The target was the bacterial CD-NTase-associated protein 12/Pycsar effector protein TIR domain-containing protein.

Target sequence: MKSSDVKNVQRVLKVLYRARDLLPFLDDRKRQQAPRPENIRKVFIVHGRNDTLKVSVARLLEKVNLKPIILHEQPNLGRTIIEKFLDYSDVAFAVILLTGDDRGGPAQDPPEKYRLRARQNVILELGYFIRALGRKRVAAIYQQDVEIPSDYSGVLFIPHDESGIWQLRLAKEIRASGIRVDLNKL

Starting nanobody, numbered sequentially along the chain: QVQLVESGGGLVQAGGSLKVSCAASGRTSSIDLMAWFRQAPGKEREFVSGIDRDGNTQYADSVKGRFTISRDNTKNTVSLQMDSLKPEDTAVYYCAASSVITHNLSDRGLYGYWGQGTQVTVSS

In silico complex, binder last:
Amino acid sequence: MKSSDVKNVQRVLKVLYRARDLLPFLDDRKRQQAPRPENIRKVFIVHGRNDTLKVSVARLLEKVNLKPIILHEQPNLGRTIIEKFLDYSDVAFAVILLTGDDRGGPAQDPPEKYRLRARQNVILELGYFIRALGRKRVAAIYQQDVEIPSDYSGVLFIPHDESGIWQLRLAKEIRASGIRVDLNKL
Amino acid sequence: QVQLVESGGGLVQAGGSLKVSCAASGRTSSIDLMAWFRQAPGKEREFVSGIDRDGNTQYADSVKGRFTISRDNTKNTVSLQMDSLKPEDTAVYYCAASSVITHNLSDRGLYGYWGQGTQVTVSS
């Protein structure tokens, strides 16, 4: 088994462990719930390795008087890490950043045909927030050439454009979900 | 939005102590993180210490045990008590604030509000 194959297996195991650890909490969250009053301004940012986009979204949310929640990706050991995610995930809205952190494709394709993809943990957390908050309280921002997950109807996918139109589109989506946003602050 | 004003900088001899303070004004109810960064001539701005609204603190390794950060949420102030000062602590000290909630207080990119800085000079 080559060194690259071992690293790929380790990546898959990290995702599977995170999915396993989150499953009991997903099963307990049968329906979308309004956040507690202290959490009605909180917006969780699910991110990969792109610090520039992460910071840009945080600045946008601050500008419109929302509280960004940002957790750094942690090793997948221990319930304390999962409990910390769950403690911070009681929010009003989630923004998912689909950045070109990895490459992948069908197993039969040669590696040079692989396309840019978000990290698998980002996709897992996208699915978590769709169930926990409902599709109308989740939006994704994707970078150019990044493979978009299929069949997520009802979730707004916003291309990250250099002109900055994504900022207005995200703010409008947050407001449409029932969260007070003053668009004049943009 | 939020404005930050530092005070308390000055000249002190090595081994001495100094306290710098930062007052926040404006939409201060939105502030979660407050922190101190510093920049010596010719160097990049570096994290010194941070404190969240709940009082959780973090320190750079170079200042642990010598510096103490404290926060008054009622007055919207953060202070840094600097003891056992060394010439290497000479820098402009900047107050920073953020509405972001996170467990890593040292991530400079998460701070959207900055003061103008106060000079701290430690002489030999």

All structures and outcomes described here were computed, not measured.

## Variant 1: V100→W

The change V100→W, in the binder's CDR3 loop, was predicted to weaken binding greatly. In the starting design, which served as the first template, valine rested against P68 and I70 on a target strand. With tryptophan, no reliable complex could be modelled, suggesting that the site had too little room for an indole ring.

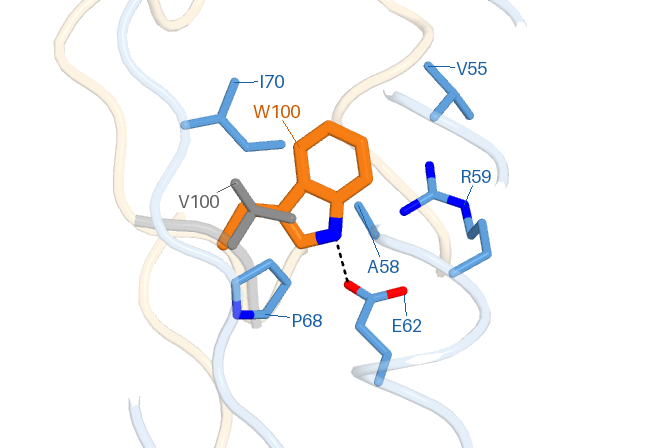
V100→W near target E62, P68 and I70, with the old side chain gray, the new one orange and target residues blue. Each close-up shows one of several predicted models, with close polar atoms joined by dashes; only those that persist from model to model count as bonds in the text.

## Variant 2: T102→Y + Y111→E

Computed binding fell sharply with T102→Y + Y111→E, both in CDR3. T102 had hydrogen-bonded to the backbone of target I70, while Y111 only grazed target R59. The variant could not be placed with confidence. Losing the threonine's bond was a plausible cause, but the two effects could not be separated.

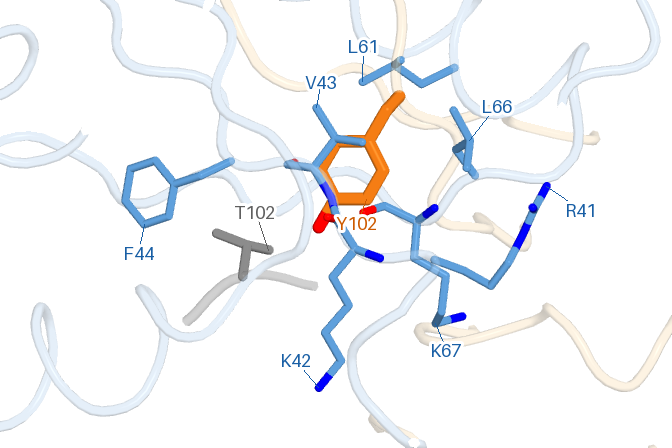
T102→Y, overlaid on the template's pose, with target residues including K42, F44 and K67.

## Variant 3: I101→F

I101→F was predicted to destabilize the complex severely. Isoleucine had nestled among target K42, K67, I69 and Y88, while its backbone paired with those of P68 and I70. Phenylalanine gave no dependable binding mode. Since both residues are hydrophobic, shape probably mattered here too.

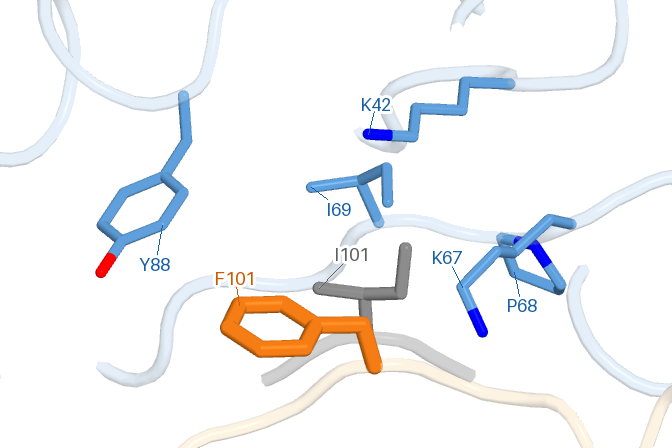
I101→F among target K42, K67, P68, I69 and Y88.

## Variant 4: T102→V

With T102→V alone, computed binding went far down. Valine is nearly the same shape as threonine but has a methyl in place of the hydroxyl, so its side chain cannot hydrogen-bond to the backbone of target I70. No convincing complex emerged. That missing bond could explain both this result and the earlier one with tyrosine, whose hydroxyl lies much farther out.

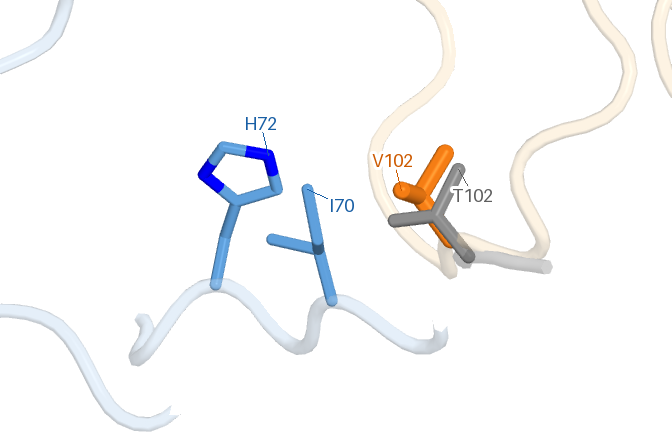
T102→V beside target I70 and H72.

## Variant 5: I31→V + G109→M

The pair I31→V + G109→M was predicted to weaken binding, and the starting design remained the template. In CDR1, V31 lost isoleucine's faint contact with target K67. In CDR3, M109 kept the backbone hydrogen bond to target R59 and added packing against V55 on the same helix. These contacts did not clearly explain the decline.

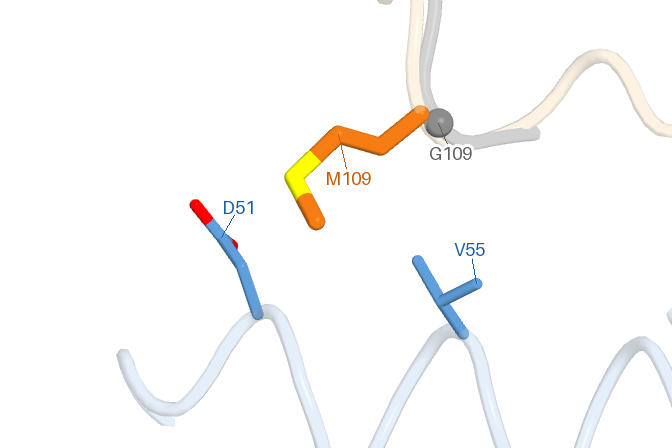
G109→M near target D51 and V55.

## Variant 6: H103→E

Computed binding went up with H103→E in CDR3. Histidine had lain against target L71 and H72. Glutamate kept the L71 contact, hydrogen-bonded to the H72 backbone, and reached target K84 to pack against it and form a salt bridge. Pairing a carboxylate with this lysine probably accounted for much of the gain. The variant became the template.

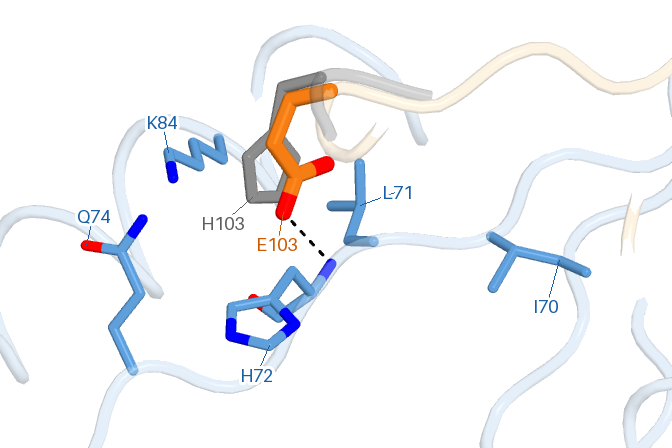
H103→E with target L71, H72 and K84.

## Variant 7: S99→N + G109→F

Together, S99→N + G109→F lowered computed binding and were set aside. S99 had hydrogen-bonded to target E62 through both backbone and side chain. Asparagine still touched E62 but lost both bonds, its backbone bonding to target K67 instead. F109 leaned on target D51 and V55, and binder D107 regained a hydrogen bond to target H72. The lost E62 bonds may have outweighed these additions, or the ring at 109 may itself have been costly.

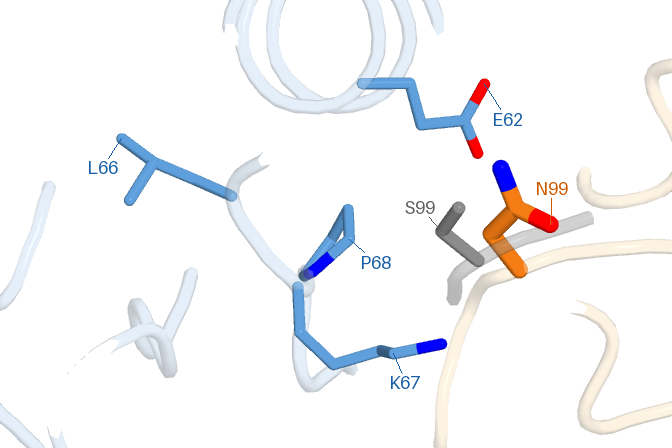
S99→N beside target E62, L66, K67 and P68.

## Variant 8: L33→I + D107→E

L33→I + D107→E was predicted to strengthen binding, and both changes entered the template. Residue 33, in CDR1, made no steady target contact in either form. In CDR3, E107 preserved the salt bridge to target K54 and added a hydrogen bond to H72, despite approaching the like-charged D51. Binder Q1 and S99 also gained bonds to the target backbone at K63 and L66, respectively. Glutamate's longer reach may have helped, although neither change was tested alone.

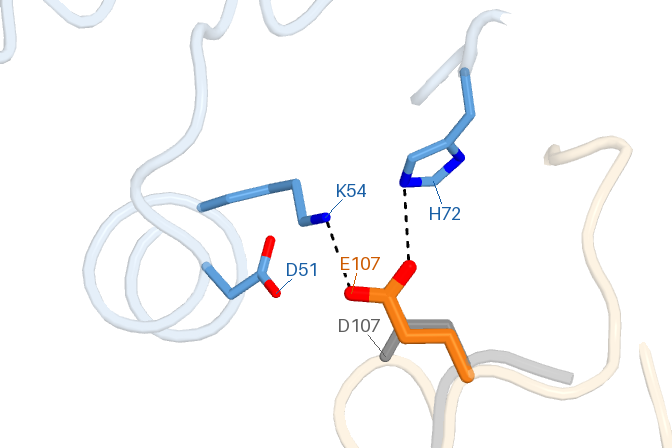
D107→E with target D51, K54 and H72.

## Variant 9: G55→L

G55→L left computed binding essentially unchanged. Neither glycine nor leucine engaged the target steadily from this CDR2 position, so the added side chain presumably had little to gain or disturb. The template kept its glycine.

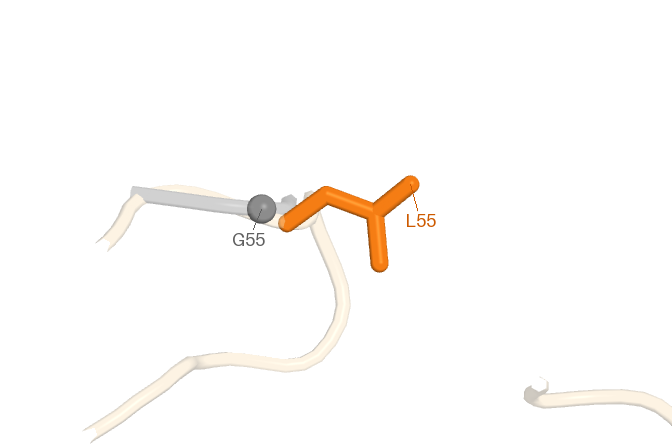
G55→L, with no target residue near enough to be drawn.

## Variant 10: S99→T

The change S99→T was predicted to destabilize the complex. Threonine retained serine's contacts with target E62 and gained a backbone hydrogen bond to K67, but lost the bond to the L66 backbone. Binder Y113 also stopped packing against E62, while an unfavorable approach of binder R53 to target K67 disappeared. Together with the asparagine variant, this suggested that position 99 had little room for more than serine, which was retained.

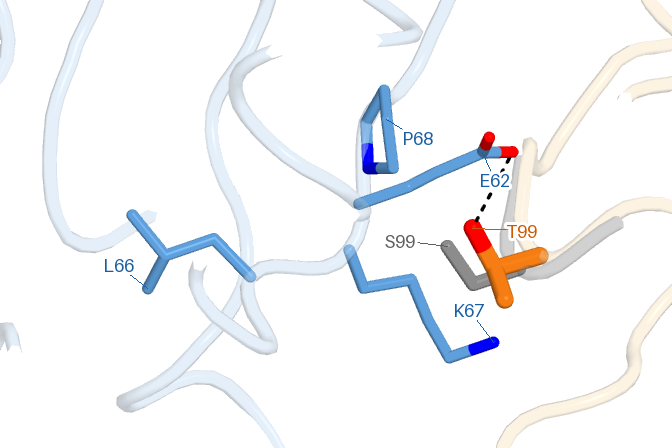
S99→T beside target E62, L66, K67 and P68.

## Variant 11: E103→D

Shortening a side chain through E103→D raised computed binding. In the current template, glutamate's steady contacts were confined to target K84. Aspartate kept that salt bridge, packed against target L71 and H72, and hydrogen-bonded to both the backbone and side chain of H72. The shorter acid apparently sat where it could serve K84 and H72 at once. This variant became the template.

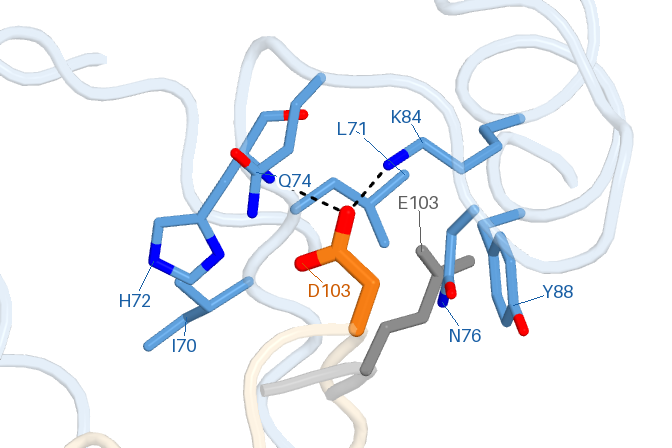
E103→D with target L71, H72 and K84.

## Variant 12: N56→L + G109→D

Computed binding dropped steeply with N56→L + G109→D. N56, in CDR2, had no steady partner on the target, whereas the G109 backbone had bonded to target R59. The variant had no trustworthy docked structure. Every variant replacing G109 had now fared worse, perhaps because the loop needed glycine's flexibility, but each had also carried a second change.

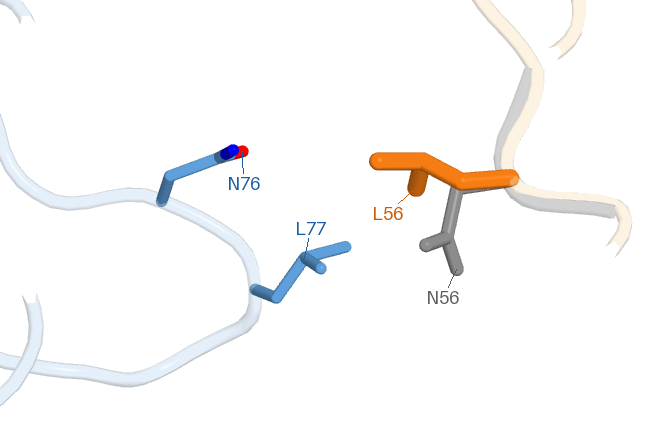
N56→L, overlaid on the template's pose, near target N76 and L77.

## Variant 13: S30→A + Y111→I

S30→A + Y111→I was predicted to weaken binding severely. The backbone of S30, in CDR1, had bonded to target K67, and Y111 had merely brushed target R59. No reliable complex was obtained. The contacts did not explain so large a loss, since alanine can make the same backbone bond. Either original residue may have supported its loop's shape.

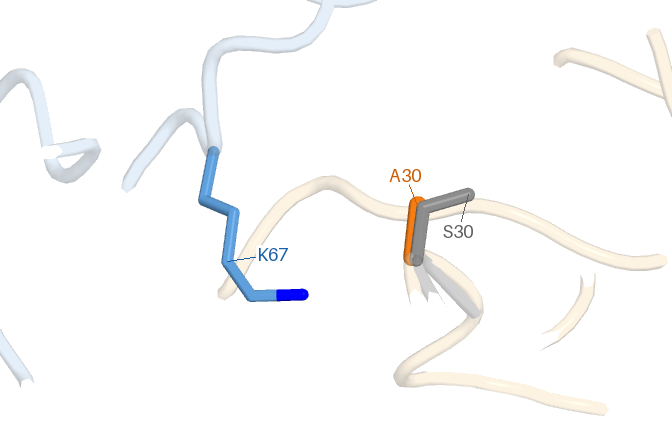
S30→A, overlaid on the template's pose, beside target K67.

## Variant 14: Y113→F

With Y113→F in CDR3, computed binding stayed about level. Both aromatic rings lay against target E62, which suggested that the tyrosine hydroxyl contributed little. The change was not carried forward.

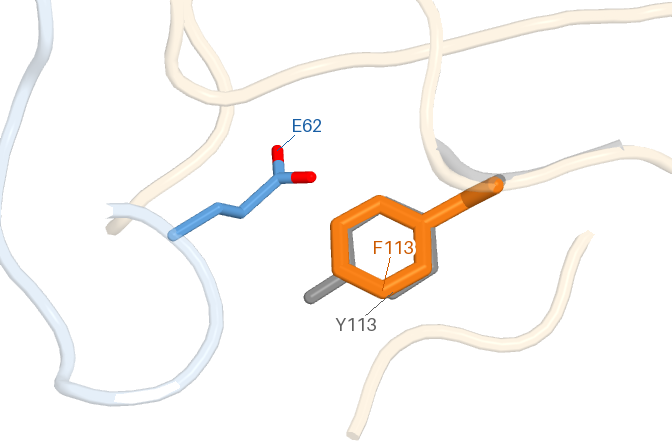
Y113→F beside target E62.

## Variant 15: S98→K + I101→Y

The combination S98→K + I101→Y was predicted to destabilize the complex greatly. Despite its complementary charge, K98 scarcely met target E62, to which serine had hydrogen-bonded. Y101 kept the backbone pairing and bonded to target Y88, but its packing shifted from K42 and K67 toward L71. New contacts, including a salt bridge from binder D32 to target K67, came with the loss of R27's packing against target N65 and S30's bond to K67. Either change could have driven this rearrangement.

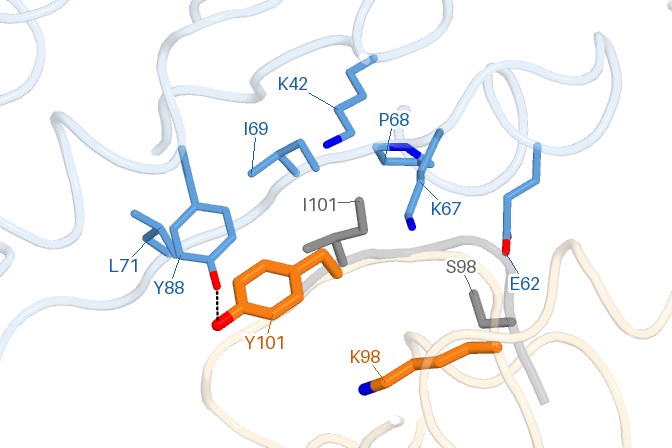
S98→K + I101→Y with target residues including E62, K67, L71 and Y88.

## Variant 16: I101→K

I101→K sent computed binding far down, and the template stayed as it was. No credible binding mode remained. Lysine would bring a positive charge beside target K42 and K67 while removing the branched hydrocarbon that had fitted against I69 and Y88. Along with the aromatic variants, this pointed to a site suited to a compact, nonpolar side chain.

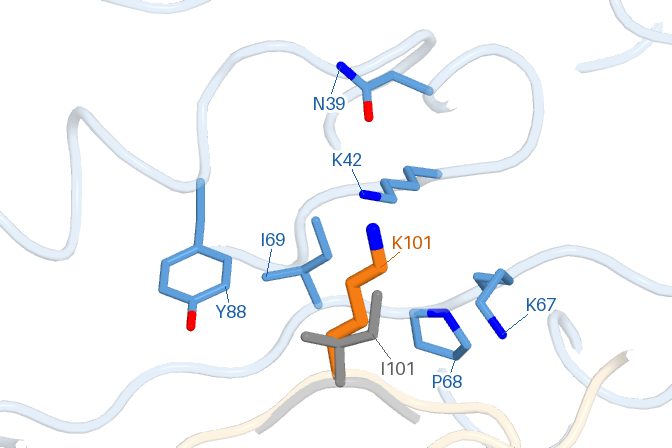
I101→K, overlaid on the template's pose, among target K42, K67, I69 and Y88.

## The final design and what the predictions favored

The best design was variant 11, which carried L33→I + H103→D + D107→E and was predicted to bind far more strongly than the starting nanobody.

Final sequence: QVQLVESGGGLVQAGGSLKVSCAASGRTSSIDIMAWFRQAPGKEREFVSGIDRDGNTQYADSVKGRFTISRDNTKNTVSLQMDSLKPEDTAVYYCAASSVITDNLSERGLYGYWGQGTQVTVSS

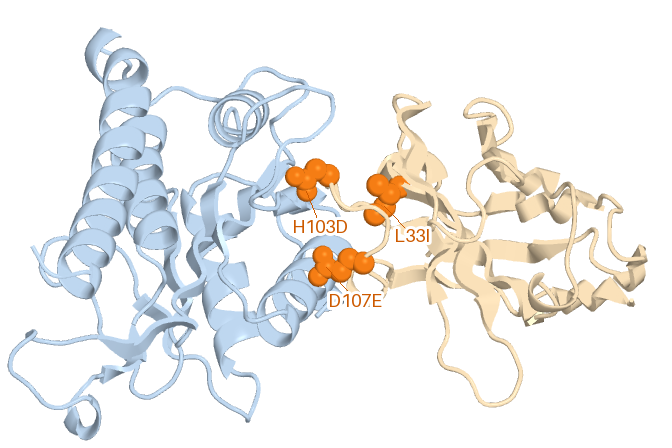
The whole final complex, with the target pale blue, the binder pale orange and the side chains that differ from the start as orange spheres.

The predictions favored a CDR3 running along the target strand at P68 to I70, with compact hydrophobic residues at binder V100 and I101 and a hydroxyl at T102. Beside these, the small polar S98 and S99 bonded to target E62. The gains came in variants that placed or adjusted acids where they could pair with a target lysine and also bond to H72: aspartate at 103 for K84 and, less certainly, glutamate at 107 for K54.

The models disfavored a bulky ring at 100, aromatic or positively charged residues at 101, loss of threonine at 102 and larger residues at 99. Paired changes also suggested caution in replacing S98, G109 or Y111. Overall, the predictions favored preserving the close fit at the loop's center and tuning the charge and reach of the residues just beyond it.